The target is a CHAP domain-containing protein from Bacillota.

Target sequence: MYGQCTWFAWGRFYELYGYSPGFIGDGWKCVDQLLKTHGDKFERSTTPKPGAVFSGIGRNHVGIVIAVDGDTLTIQEGNLDGKTNTFKEAQTDWHTKKYTLSQLRTAMQGVVFANPK

Starting nanobody, numbered sequentially along the chain: ELQLVESGGGLVQAGGSLTVSCAASGFLSHYFLTGWSRQAPGKERELVAGIFRNGMINYADTVKGRFTISRDNAKNTLYLQMNSLKPEDTAMYYCARDSRSDNSGASSKLYWGQGTQVTVSG

The two are predicted to dock like this:
């Protein structure tokens, strides 16, 4: 079930950038895989820019930073614990979540970013 | 409410082929992700193939080149054609579709049907 976050990040990345990020599988590897595939377009960082991909190291997770406002990050991510079959929920768009950088680092038990250049 | 019913599973010899189908009670094309997951005995459920709302398709590395996902929008049916099957492909196969996330975070969740068993004998 953990692979769901990688699939959502892959699809959303493609919507935002128009090409494959080159990652699949474990969320904690996704930044490394993106940099291996598109190192000419992305760079590793400890602080995000809008459009960054992040990997949660201890949590084995991946997502996309869509906005940065001071210390507050707006992210999009998938999760694996849904049980709902309602048509109404299937019709809603993404939810986003806000973290400070410190909160994200804690929640992910370590985090790395790939920033667009 | 949208229903997903998988069918077409069965016993097949290693190296063989099998197609599984998913009948949906409504449109599939507006979900962010529609696809197939599988769960082998003692393992976690994993996505193996998916079609995104923009038409792009992705596969897990373990099945790339052997499995083909397709969707018939007129019939609201999703297919997974599995070639060159291996005993390791033995699993319950689930049609999966995205939902919008609930109010707890910026996340989407997957939903799936009852599954169809594929057993690959060596």
């Amino acid at each position: 079930m953990y692979g769901q976050c990688t699939w959502f990040a892959w699809g959303r990345f493609y919507e935002l950038y128009g090409y494959s990020p080159g990652f699949i599988g474990d969320g904690w590897k996704c930044v490394d895989q993106l940099l291996k595939t598109h190192g000419d377009k992305f760079e590793r960082s400890t602080t995000p820019k809008p459009g960054a991909v992040f990997s949660g190291i201890g949590r084995n997770h991946v997502g996309i930073v869509i906005a940065v406002d001071g210390d507050t990050l707006t992210i999009q991510e998938g999760n694996l614990d849904g049980k709902t079959n309602t048509f109404k929920e299937a019709q809603t768009d993404w939810h986003t979540k806000k973290y400070t950088l410190s909160q994200l680092r804690t929640a992910m038990q370590g985090v790395v970013f790939a920033n667009p250049k | 409410e949208l229903q997903l019913v998988e069918s077409g599973g069965g016993l097949v010899q290693a190296g063989g082929s099998l197609t599984v189908s998913c009948a949906a009670s409504g449109f599939l094309s507006h979900y962010f992700l529609t696809g197939w997951s599988r769960q082998a005995p003692g393992k976690e459920r994993e996505l193996v193939a998916g079609i995104f709302r923009n038409g792009m398709i992705n596969y897990a590395d373990t099945v790339k080149g052997r499995f083909t996902i397709s969707r018939d929008n007129a019939k609201n049916t999703l297919y997974l054609q599995m070639n060159s099957l291996k005993p390791e492909d033995t699993a319950m196969y689930y049609c999966a579709r995205d939902s919008r996330s609930d109010n707890s975070g910026a996340s989407s969740k997957l939903y799936w049907g009852q599954g169809t068993q594929v057993t690959v004998s060596g």

All structures and outcomes here come from computation, with no affinity measured.

The first mutant combines Y31K in the binder's CDR1 with S107I in CDR3, replacing residues that make no steady target contact. It underperforms the start badly in silico. No reliable binding pose emerges, and the old contacts don't explain the loss.

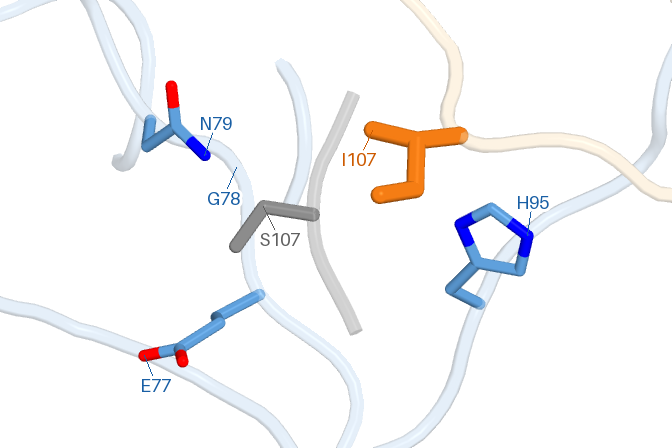
S107I near target N79 and H95, with the old side chain gray, the new one orange and target residues blue. Dashes in these pictures mark polar contacts in a single prediction; the text goes by what most predictions agree on, which may be fewer bonds.

Next, the starting design takes F52L and S101N. In CDR2, F52 rests against the target's helical W7, W10 and G11, while S101 in CDR3 has no regular partner. Predicted affinity decreases, and the binder's placement is uncertain. Leucine may cover the two tryptophans less well than an aromatic ring does.

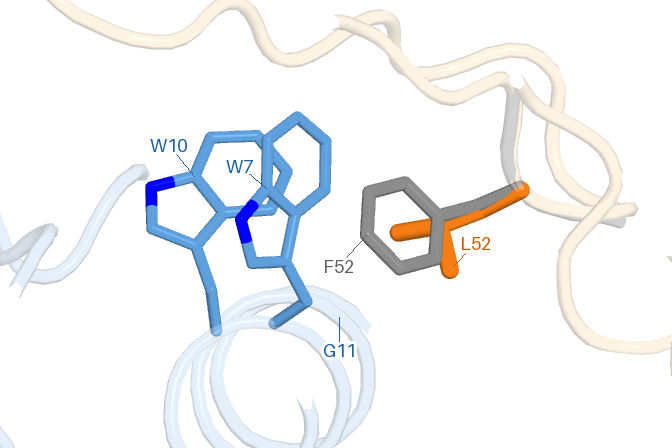
F52L beside target W7, W10 and G11.

G50M and R53H both alter CDR2, where G50 grazes target W7 and R53 forms a salt bridge with target E15, close to the target's positive R12. Computed binding goes down sharply, with no dependable pose. Methionine could crowd W7, and the shorter, mostly neutral histidine is unlikely to keep the bridge.

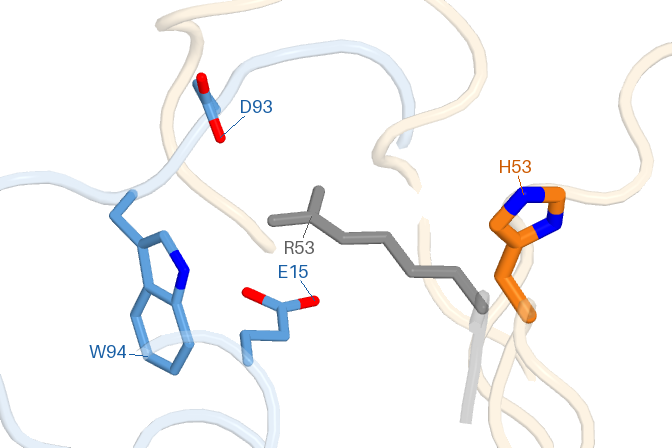
R53H with target E15, D93 and W94.

R53Q changes the same arginine, alongside K109H at a CDR3 lysine that brushes target Q4. The pair is predicted to diminish binding greatly. The pose is unresolved, but glutamine has no charge to offer E15, which is one plausible cause.

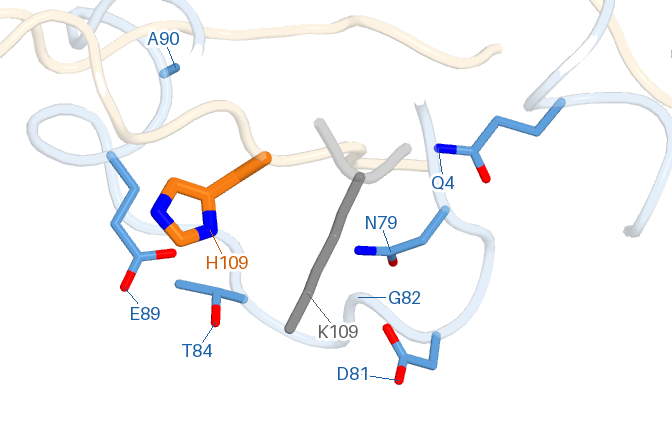
K109H near target Q4, N79 and D81.

N103L and A106G replace two CDR3 residues with no lasting hold on the target. This mutant far outperforms the start in silico and becomes the best design so far, so both edits carry forward.

In a shifted pose, L103 lies against target F8, R12 and H95 and makes a backbone hydrogen bond to target T96. G106 pairs backbone to backbone with H95. That histidine also gains a hydrogen bond from binder D98 and packing from binder S108, while the binder's L33 and D98 leave F8. Leucine probably supplies useful nonpolar surface and glycine lets the loop bend closer, though their contributions can't be separated.

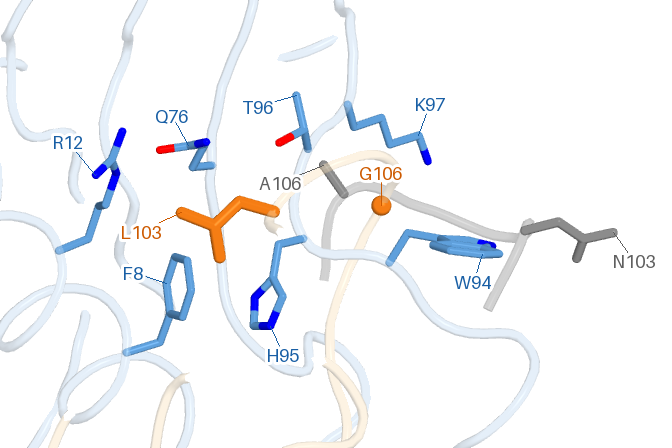
N103L and A106G with target F8, R12, H95 and T96.

On this new background come R53I and S107E. R53 still pairs with target E15, and S107 now skims target N79, D93, W94 and H95. Predicted affinity decreases steeply, leaving no trustworthy pose. Isoleucine cannot form the salt bridge, and glutamate may be repelled by D93.

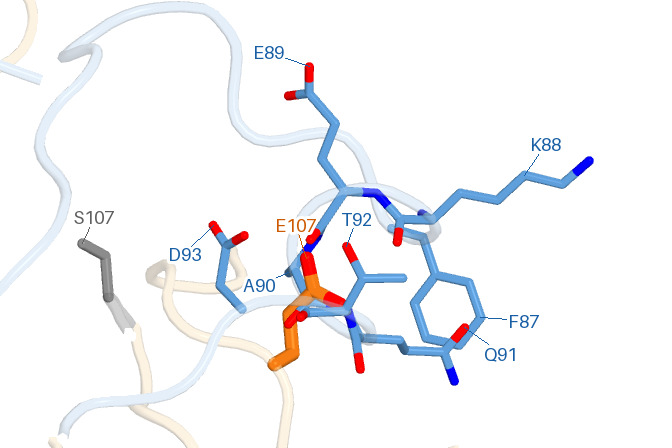
S107E near target E89, T92 and D93.

Another mutant pairs F32T with D98H. In CDR1, F32 nestles among target F8, G11, R12 and E15, while D98 hydrogen-bonds to target H95. It underperforms the best design so far in silico. The binder docks differently, with T32 touching only G11 and E15, and H98 lying against F8. The smaller side chain at 32 and the lost bond to H95 may both contribute.

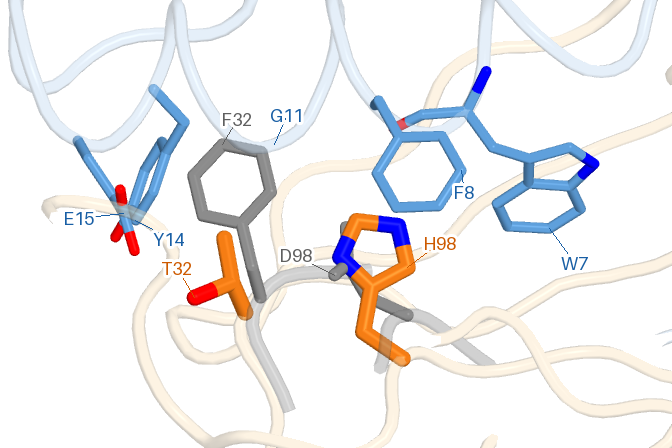
F32T and D98H with target F8, G11 and E15.

F32I replaces the same ring, while S108D changes a CDR3 serine that touches target H95 and makes a backbone hydrogen bond to target Q4. Computed binding goes down a long way, and no clear pose is found. Branched isoleucine may fit the ring's space poorly, and aspartate may be costly to bury.

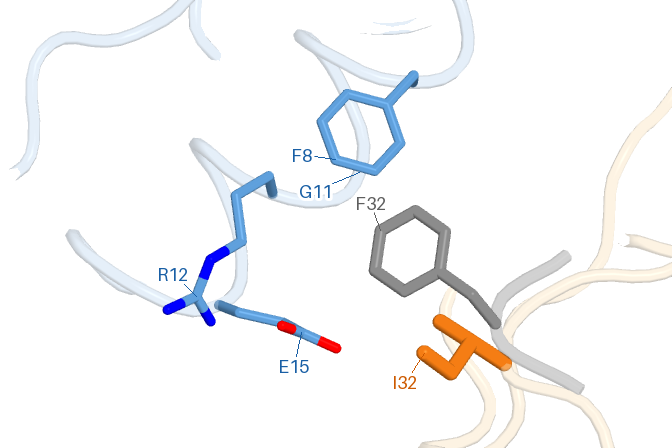
F32I among target F8, G11, R12 and E15.

F32Y adds a hydroxyl to that ring, and G105P replaces a CDR3 glycine whose backbone hydrogen-bonds to the backbone of target H95. Together they are predicted to diminish binding. Y32 bonds to the backbone of target F8 and R12 and touches target F8, G11, L80 and W94, but P105 has no steady contact. As the pose shifts, binder D98 and S108 let go of H95, and R53 loses its packing against target E15. Proline, rigid and lacking a backbone NH, may cost more than tyrosine's new bonds return.

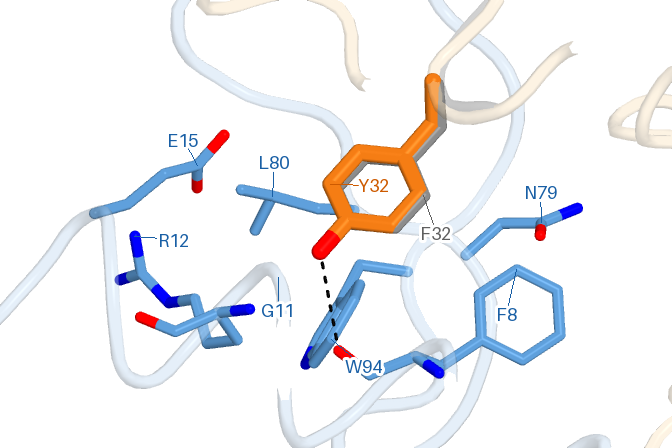
F32Y with target F8, R12, L80 and W94.

G50I revisits the glycine at the edge of target W7, joined by D102N at a CDR3 position with no consistent contact. This mutant underperforms severely in silico and cannot be placed with confidence. As with methionine, a bulky residue at 50 may simply lack room.

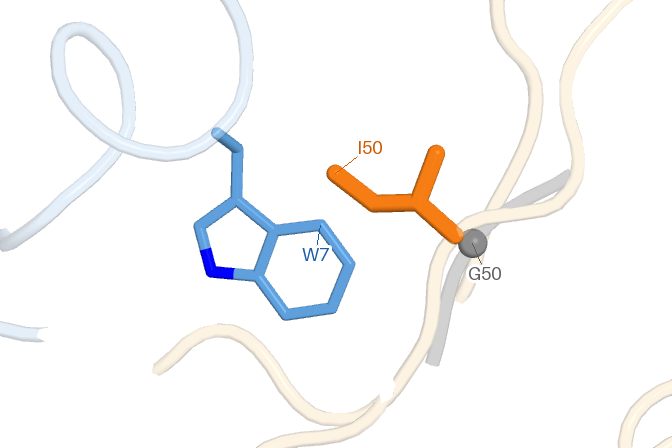
G50I beside target W7.

S99D changes a CDR3 serine with no stable partner, and G105P again replaces the glycine bonded to target H95. Predicted affinity decreases greatly. With no convincing pose, the cause is uncertain, but proline may distort the loop while aspartate adds a negative charge beside the binder's own D98.

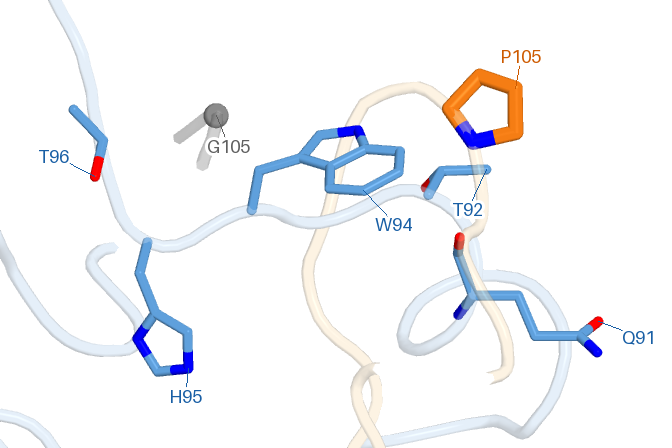
G105P near target W94, H95 and T96.

G105Y puts a ring at that glycine, while K109S removes a lysine that now touches target N79 and forms a salt bridge with target D93. Computed binding goes down. Y105 finds no steady partner, and S109 keeps only N79. The pose shifts, again separating binder D98 and S108 from target H95 and costing R53 its packing on target E15. The loop's fit may depend on glycine at 105, though the lost bridge could matter too.

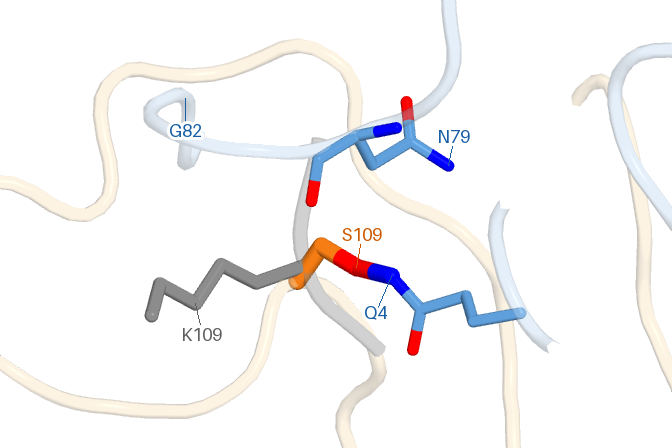
K109S with target Q4, N79 and G82.

Next come F52Y, on the ring facing target W7, W10 and G11, and L110F, at a CDR3 leucine resting against target Q4. The pair is predicted to boost binding, and both edits join the best design so far.

Y52 keeps the ring's contacts and adds a hydrogen bond to the backbone of W7, while F110 stays against Q4. In the adjusted pose, binder L33 gains contact with W7, and R53 keeps its salt bridge to target E15 but loses the packing. Tyrosine plausibly helps by adding a polar anchor without giving up aromatic surface, though F110 may share the credit.

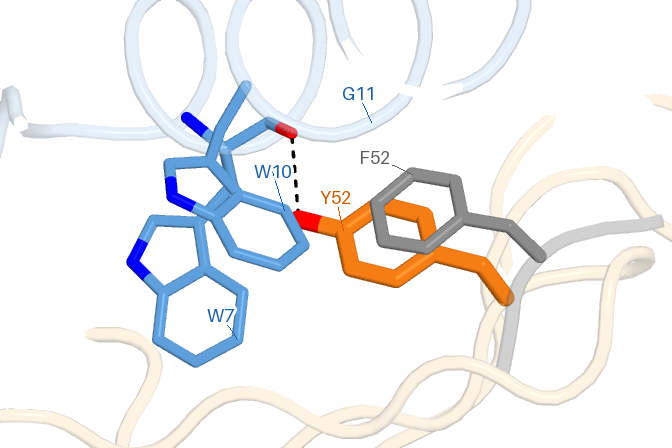
F52Y beside target W7, W10 and G11.

From there, L33P changes the CDR1 leucine lying against target W7, and R100S shortens a CDR3 arginine that just reaches target W94. The mutant underperforms by a wide margin in silico, with no reliable pose. Proline may both remove packing and disturb the backbone next to binder F32.

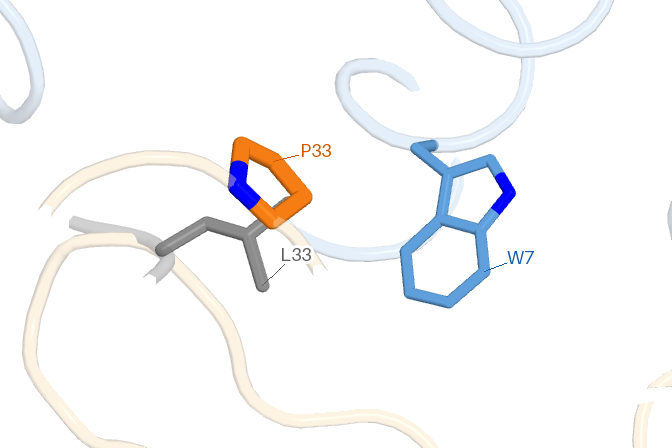
L33P beside target W7.

Y52F removes the hydroxyl bonded to target W7, and S99L replaces a serine that now hydrogen-bonds to target H95. Predicted affinity decreases sharply. F52 retains the ring packing without the bond, L99 makes no lasting contact, and binder D98 loses its bond to H95 as the pose moves. These missing polar links are a likely explanation.

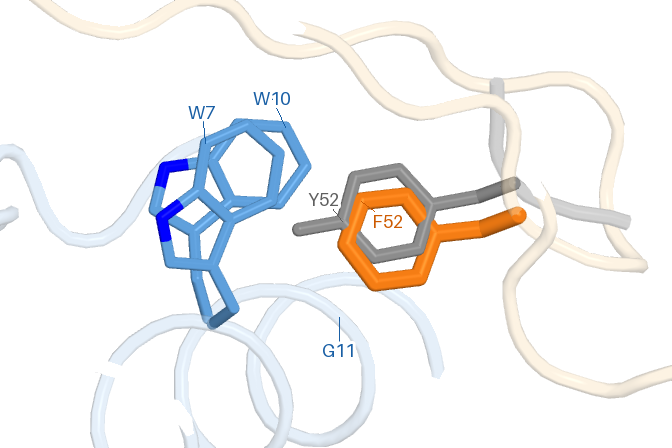
Y52F with target W7, W10 and G11.

R53Q returns, this time with R100M. R53 pairs with target E15 and leans on target W94, which R100 only grazes. Computed binding goes down steeply. In a shifted pose, M100 settles against W94, but Q53 has no steady partner. The added nonpolar contact apparently cannot replace what R53 provides.

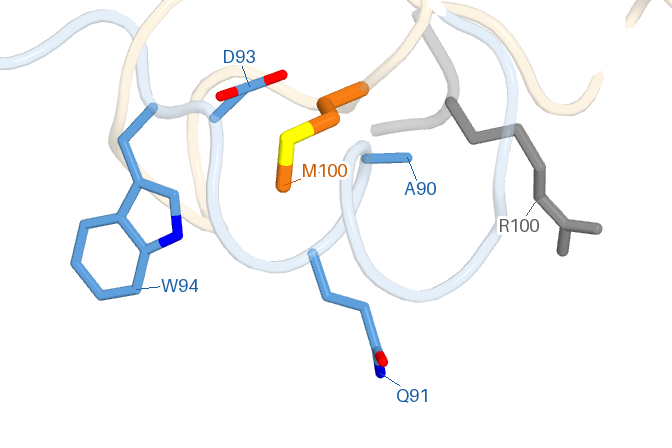
R100M near target D93 and W94.

L103G and K109R alter two CDR3 residues that by now touch the target only lightly, at its W94 and N79 respectively. Predicted affinity is essentially unchanged, and neither edit is kept. The pose shifts, G103 still brushes W94, and R109 forms a salt bridge with target D81. Either the leucine matters little in this background, or the new bridge offsets its loss.

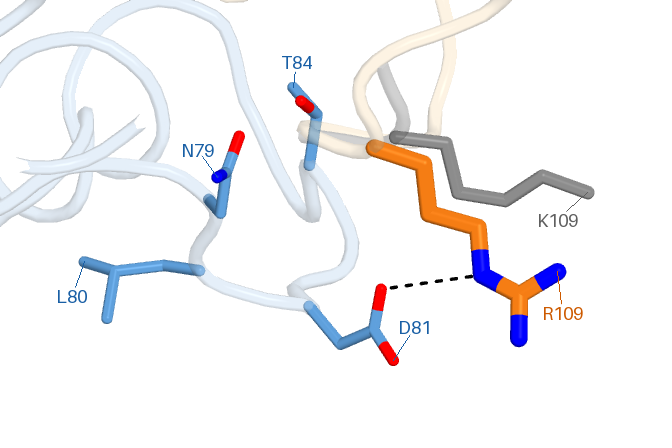
K109R with target N79 and D81.

The best design overall carries F52Y, N103L, A106G and L110F. It far outperforms the start in silico, and its modelled interface is moderately confident.

Final sequence: ELQLVESGGGLVQAGGSLTVSCAASGFLSHYFLTGWSRQAPGKERELVAGIYRNGMINYADTVKGRFTISRDNAKNTLYLQMNSLKPEDTAMYYCARDSRSDLSGGSSKFYWGQGTQVTVSG

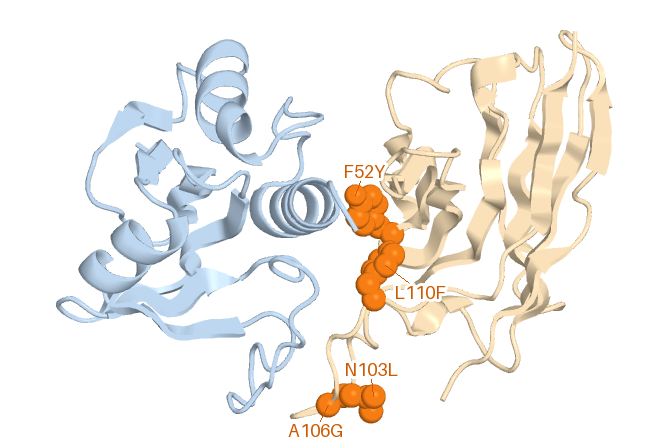
The final complex, with the target pale blue, the binder pale orange and side chains that differ from the start as orange spheres.

Because the edits come in pairs, the lesson for any single position is an inference. On the target's helix from W7 to E15, the predictions favor aromatic cover: phenylalanine at binder position 32, and tyrosine at 52, which also bonds to the helix backbone. The binder's L33, L47, M56 and N58 surround these rings with further packing, while its F110 and W112 cover target Q4 and M1. Arginine is favored at 53 to pair with target E15, despite the like charge nearby.

Around target H95, the predictions favor a pliable CDR3, with glycines at 105 and 106 and the small polar residues D98, S99 and S108. Positions 103 and 109 look more tolerant in the final design. The changes to avoid, as modelled, are bulk at 50 or 105, proline at 33 or 105, nonaromatic residues at 32 or 52, new acidic residues at 99, 107 or 108, and giving up the positive charge at 53.